Reshaping an antibody against a bacterial AsnC/Lrp domain

The surface this antibody Fv covers runs from a short helix, through a positively charged loop, to the greasy side of another helix. It belongs to a bacterial AsnC/Lrp transcription regulator ligand binding domain-containing protein. All structures and outcomes here are computer predictions, untested in the lab.

Target: MVAAYVLIETVPGKNVKNVRGDILRIKGVKSAEYVTGPYDVVARIEAKDMTDITQIVAIKIQSIKGIAKTITLVVLT

Starting design: VH: EVQLQQSGPELVKPGASVKISCKASGYTSDDFLMNWVKQSHGKSLEWIGDIKWEFGVPSYNQKFKARATLTVDKSSSTAYMELRSLTSEDSAVYYCVKDTTNGIFFSIMDVWGTGTTVTVSS VL: DIVMTQSPASLAVSLGQRATISCRASKSVTKGGISFLHWYQQKPGQPPKLLIYLASNLDSGVPVRFSGSGSGTDFTLNIHPVEEEDVATYYCQHDVQIPSTFGSGTKLEIK

The predicted pose of the binder on its target:
């Protein structure tokens, strides 16, 4: 099992609560929270390997309307 | 293995609501989506929405969003679909469908419930 | 919404021959090299059953005489050789975006 935190910036002027819910319904997502600072949502994901982490981010998370960019922080041990 | 047992047939009047239950058994992880699908006689299947079992977070087909509510009661392992303001066009068989555990991010509908026939008549 | 168009609406095939069912999407259902297109079989009085997922992968227990191919907007389900137990209606479905949608079905009969 591999874990990562994903920092998510939303498109200005959109309701951030819809983005959190949309992220939470993705398989492999263990949490998603609204945060202060330069990013709007932090999600934790868990998958069997880094290929799955990359595909969850690239195919599922980044496909959500209202997401501007993401940064993936892989959990070391 | 995984089995989905749905509530029995419903006969309702126009304007009423129906709440269909779907009891799940044999699953090993809460990280799945429970889907709801409508099938009308002589028509194709329509996806109503899904709900993430673990968090109770739903997503809806916009066509149904104003009238449908999806919920999960994890303590009884039961999903519910409520459909409000029924018309004759809502007469159909309704299925709950669990997605596969193959591939963590794929949501492939593989286990279908027994089906619940809803008949709307005046 | 992505419209899924199946053809033909009905098909009669002799035992042992090939049945070919087409599914066309109004917009690509392929993303990141992955085709989010699935096939279901429904026999009378039964719920649908998954046959093929992600365009070409057979679900567990599905006979190898079923095969799927295609990408983008054009997909095909093949059954060869056709057997008596294959009498059913077949549906394609995409889940590349919300809402997921289904084709209108193809009814397979034996001549």

H: and L: mark the antibody's heavy and light chains, and unprefixed residues are the target's. Numbering is sequential along each chain. Each step is compared with the working design, the best so far.

Step 1 changes H:phenylalanine 105 to isoleucine and L:glycine 32 to leucine. H:Phe105 lies against Gln55, Ile56, Ile59 and Lys60, while the glycine has no lasting contact. The pair is predicted to improve binding and enters the working design. H:Ile105 meets Asp52, Gln55 and Ile56, and L:Leu32 reaches Ile59, plausibly covering the helix better between them.

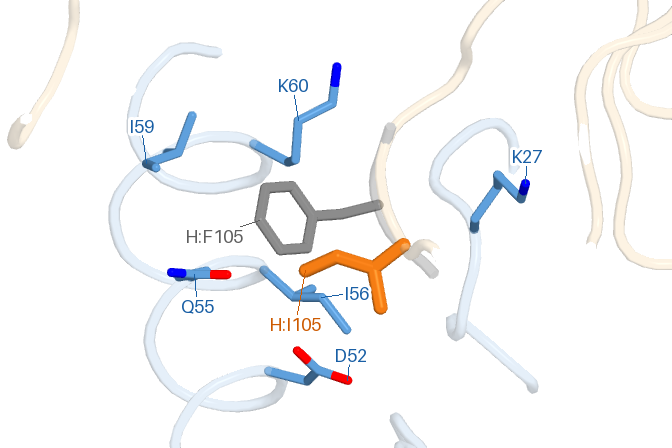
H:Phe105 to isoleucine near Gln55, Ile56 and Ile59, with the old side chain gray, the new one orange and target residues blue. Each close-up shows one of several predicted models, with close polar atoms joined by dashes; the discussion ignores those that don't recur across predictions.

Step 2 changes H:threonine 100 to aspartate and L:isoleucine 98 to glutamine. The threonine's backbone hydrogen-bonds to Lys27, and the isoleucine grazes Arg25. Predicted binding is unchanged, so neither is kept. Both replacements only brush those residues, and the added charge finds no salt bridge.

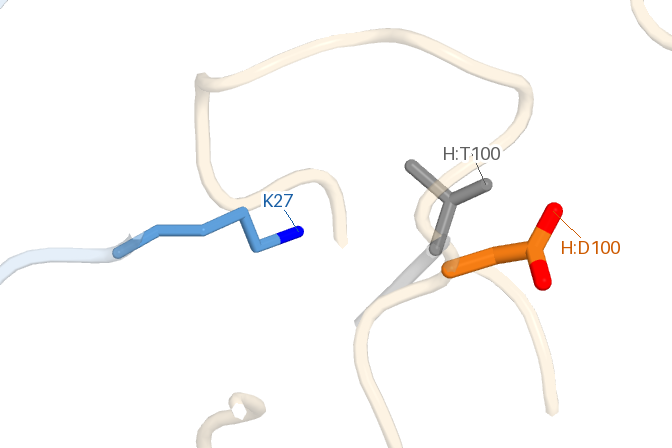
H:Thr100 to aspartate beside Lys27.

Step 3 changes H:threonine 100 to alanine, at that same Lys27 contact, and L:phenylalanine 36 to leucine, where the ring rests on Ile59. The variant comes out behind in the prediction and is dropped. Alanine keeps the backbone bond, but leucine loses Ile59. That may contribute, though neither change is tested alone.

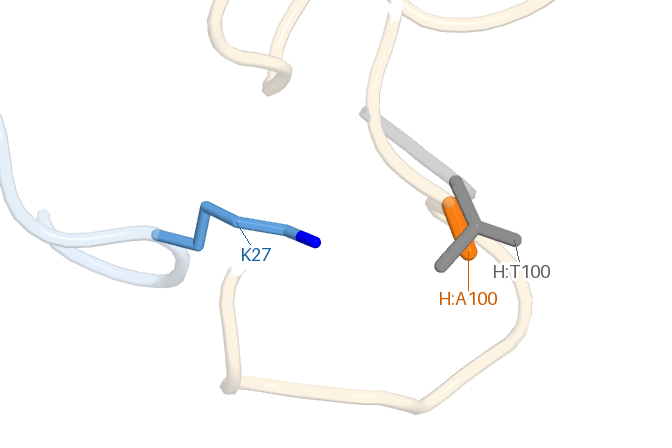
H:Thr100 to alanine beside Lys27.

Step 4 changes H:phenylalanine 55 to lysine and H:proline 58 to leucine. The ring leans on Leu24 and Lys30, and the proline skims Arg25. Predicted binding is sharply reduced, and both are discarded. No reliable pose emerges. Lysine probably suits this positive neighborhood poorly, and losing proline could loosen the loop.

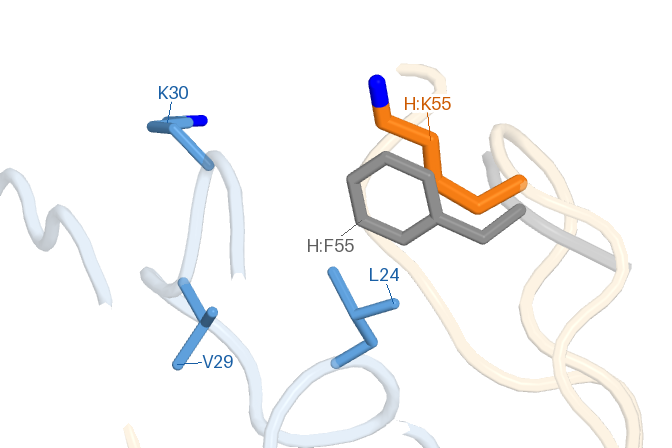
H:Phe55 to lysine near Leu24, Val29 and Lys30.

Step 5 changes H:lysine 52 to phenylalanine and H:phenylalanine 55 to methionine. Next to the ring's Leu24 and Lys30 contacts, H:Lys52 touches Arg25 and hydrogen-bonds to the backbone of Leu24 and Ile26. This pair falls far behind in the prediction and is set aside. The pose is again uncertain. Both this step and the previous one remove H:Phe55, suggesting that its ring matters.

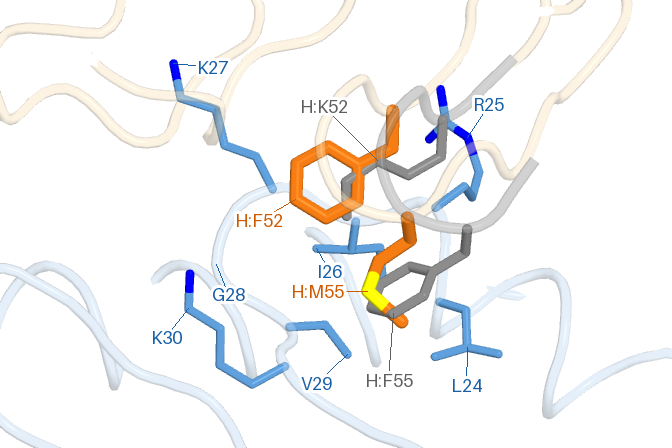
H:Lys52 to phenylalanine and H:Phe55 to methionine along Leu24 to Lys30.

Step 6 changes H:aspartate 50 to alanine, at a salt bridge with Arg25. It is predicted to impair binding severely, so aspartate stays. Alanine makes no stable contact, and a new bridge from H:Glu54 to Lys30 does not compensate. Arg25 appears to need its acidic partner.

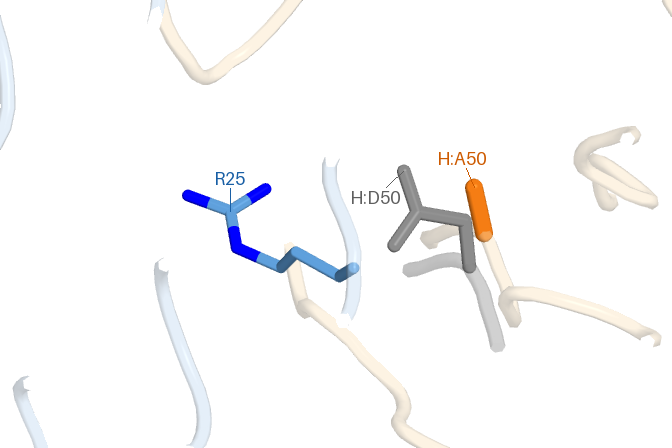
H:Asp50 to alanine beside Arg25.

Step 7 changes H:lysine 52 to histidine and H:isoleucine 104 to tyrosine. The lysine holds Leu24, Arg25 and Ile26, and the isoleucine's backbone bonds to Lys27. Predicted binding is improved, and both join the working design. H:His52 retains only Arg25. H:Tyr104 spreads across Lys27, Gly28, Ala47, Asp52 and Ile56 and hydrogen-bonds to the Lys48 backbone, while the backbones of H:Gly103 and H:Phe106 engage Lys27. Broader packing, less positive charge near Arg25, or both could explain the gain.

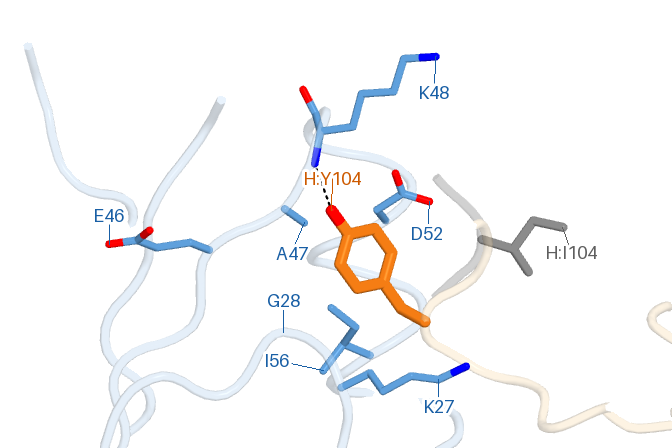
H:Ile104 to tyrosine near Lys27, Ala47, Lys48 and Ile56, with the old binder laid onto the new pose.

Step 8 changes H:tyrosine 104 to asparagine and H:phenylalanine 106 to isoleucine, replacing that broadly packed ring and a neighbor whose backbone binds Lys27. The prediction puts this variant far behind, and it goes no further. Asparagine makes just a backbone bond to Lys27, and isoleucine grazes Lys27 and Gln55. Removing both rings together may leave the loop poorly supported.

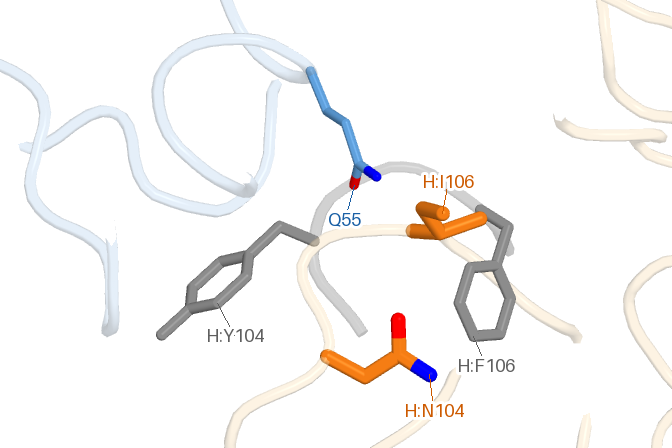
H:Tyr104 to asparagine and H:Phe106 to isoleucine near Gln55, with the old binder laid onto the new pose.

Step 9 changes H:isoleucine 105 to glutamate, where it sits against Gln55, Ile56 and Lys60. Predicted binding is greatly reduced, so isoleucine remains. The complex has no dependable pose. Burying a charge against Ile56, close to Asp52, is probably costly.

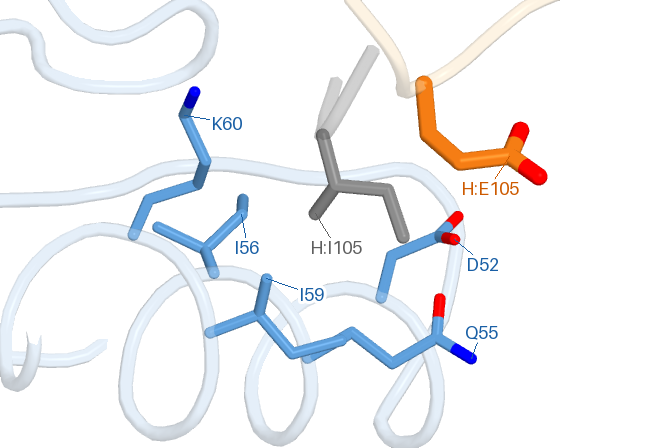
H:Ile105 to glutamate near Asp52, Ile56 and Lys60, with the variant laid onto the earlier design's pose.

Step 10 changes H:threonine 100 to aspartate and H:glycine 103 to serine, both backbone partners of Lys27. The variant comes out level in the prediction and is not adopted. Both bonds survive, as might be expected when the side chains do not supply them.

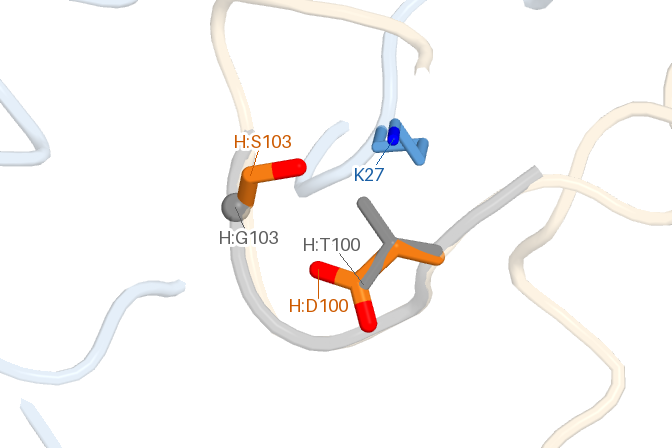
H:Thr100 to aspartate and H:Gly103 to serine around Lys27.

Step 11 changes H:phenylalanine 32 to arginine, at a light contact with Lys27. This is predicted to impair binding greatly and is rejected. Arginine puts positive charge beside Lys27, and both H:Gly103 and H:Tyr104 lose their hold on that lysine. Repulsion likely contributes, as may the loss of a ring supporting the antibody's loops.

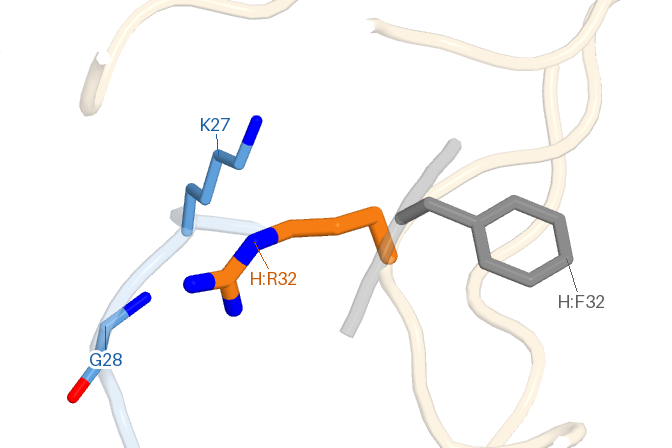
H:Phe32 to arginine near Lys27 and Gly28.

Step 12 changes H:aspartate 31 to asparagine and H:asparagine 102 to aspartate. H:Asp31 touches Lys27, hydrogen-bonds to the Gly28 backbone and pairs with Lys30, while H:Asn102 has no regular partner. Predicted binding is reduced, and the working design stands. H:Asn31 keeps only Lys27, and H:Asp102 merely brushes Lys48, so the charge seems more useful where it began.

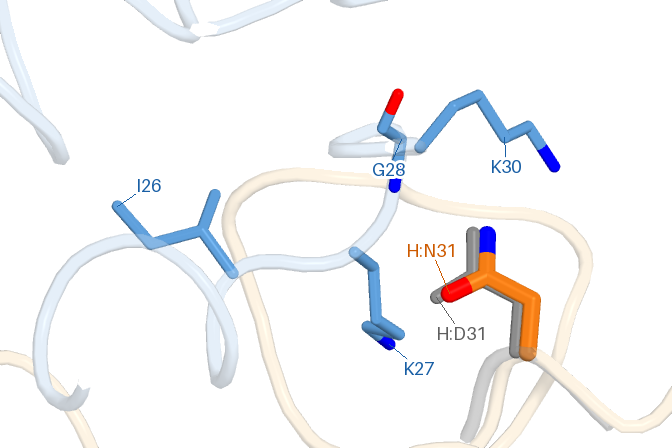
H:Asp31 to asparagine near Lys27, Gly28 and Lys30.

Step 13 changes H:tyrosine 104 to glutamine and L:phenylalanine 36 to leucine. The tyrosine spans Lys27 to Ile56, and the phenylalanine covers Ile59. Predicted binding is about the same, and neither is carried forward. Both replacements hardly reach the target, but H:Phe106 now packs against Gln55 and Ile59. It may compensate, an option that step 8 removes.

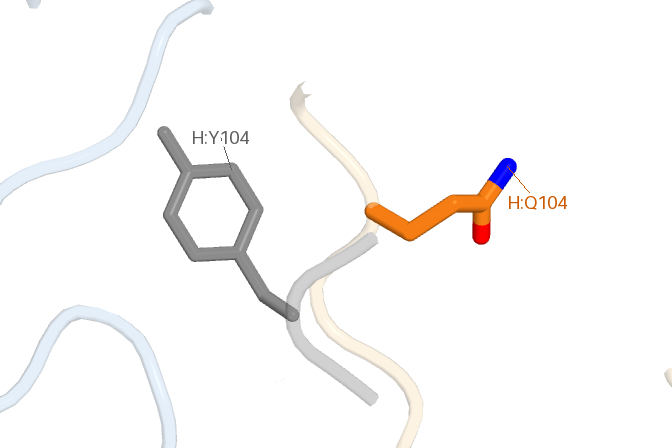
H:Tyr104 to glutamine, with the old binder laid onto the new pose and no target residue close enough to draw.

Step 14 changes H:isoleucine 108 to serine, at a position with no consistent target contact. The change comes out ahead in the prediction and enters the working design. Serine makes no lasting contact either, so the contacts do not explain the gain.

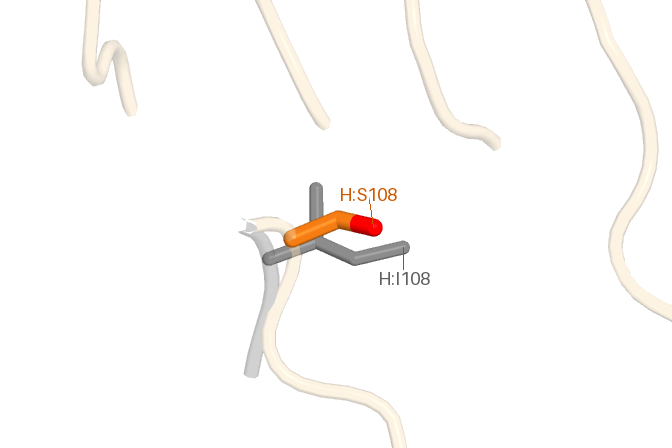
H:Ile108 to serine, with no target residue close enough to draw.

Step 15 changes H:leucine 33 to isoleucine and L:leucine 32 to methionine. The first skims Arg25, and the second rests on Ile59. With predicted binding essentially unchanged, both leucines stay. H:Ile33 touches Lys27 and L:Met32 adds Ala58, suggesting that similar greasy side chains serve equally well.

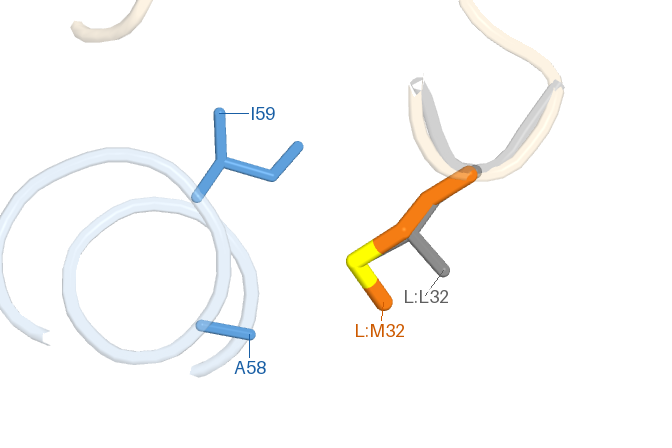
L:Leu32 to methionine beside Ala58 and Ile59.

Step 16 changes H:phenylalanine 32 to asparagine and L:leucine 32 to histidine, which respectively graze Lys27 and cover Ile59. The pair lands far behind in the prediction and is dropped. Histidine still meets Ile59, but asparagine loses touch, and the H:Asp31 contact with Lys27 and the H:Ser59 bond to Arg25 disappear. Alongside step 11, this hints at a structural role for H:Phe32.

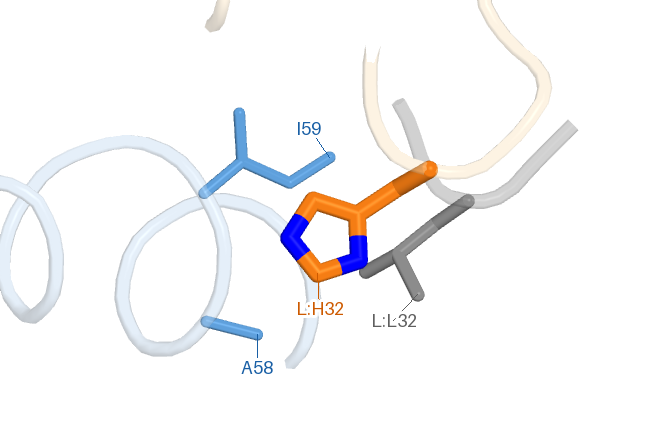
L:Leu32 to histidine beside Ala58 and Ile59.

The best design comes from step 14 and carries H:His52, H:Tyr104, H:Ile105, H:Ser108 and L:Leu32. It comes out far ahead of the start in the prediction, with a confidently modelled interface.

Final design: VH: EVQLQQSGPELVKPGASVKISCKASGYTSDDFLMNWVKQSHGKSLEWIGDIHWEFGVPSYNQKFKARATLTVDKSSSTAYMELRSLTSEDSAVYYCVKDTTNGYIFSSMDVWGTGTTVTVSS VL: DIVMTQSPASLAVSLGQRATISCRASKSVTKLGISFLHWYQQKPGQPPKLLIYLASNLDSGVPVRFSGSGSGTDFTLNIHPVEEEDVATYYCQHDVQIPSTFGSGTKLEIK

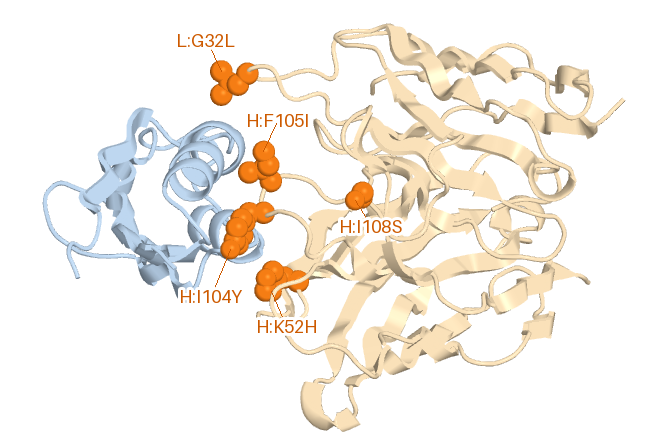
The whole final complex, with the target pale blue, the binder pale orange and side chains that differ from the start as orange spheres.

The predictions favor acidic partners for this target's positive loop: H:Asp50 at Arg25 and probably H:Asp31 near Gly28 and Lys30. H:Asp99 pairs with Lys27 amid backbone bonds from H:100, H:103 and H:106, where the first two tolerate other small side chains. The helices appear to want hydrophobic cover, with H:Phe55 on Leu24, H:Ile105 on Ile56, and L:Leu32 and L:Phe36 on Ile59. H:Tyr104 bridges loop and helix, though it seems replaceable while H:Phe106 remains.

The predictions argue against positive charge beside Lys27, an acid at H:105, and removing H:Asp50. Every variant lacking H:Phe32 or H:Phe55 also falls far behind in the prediction, so both rings look worth keeping.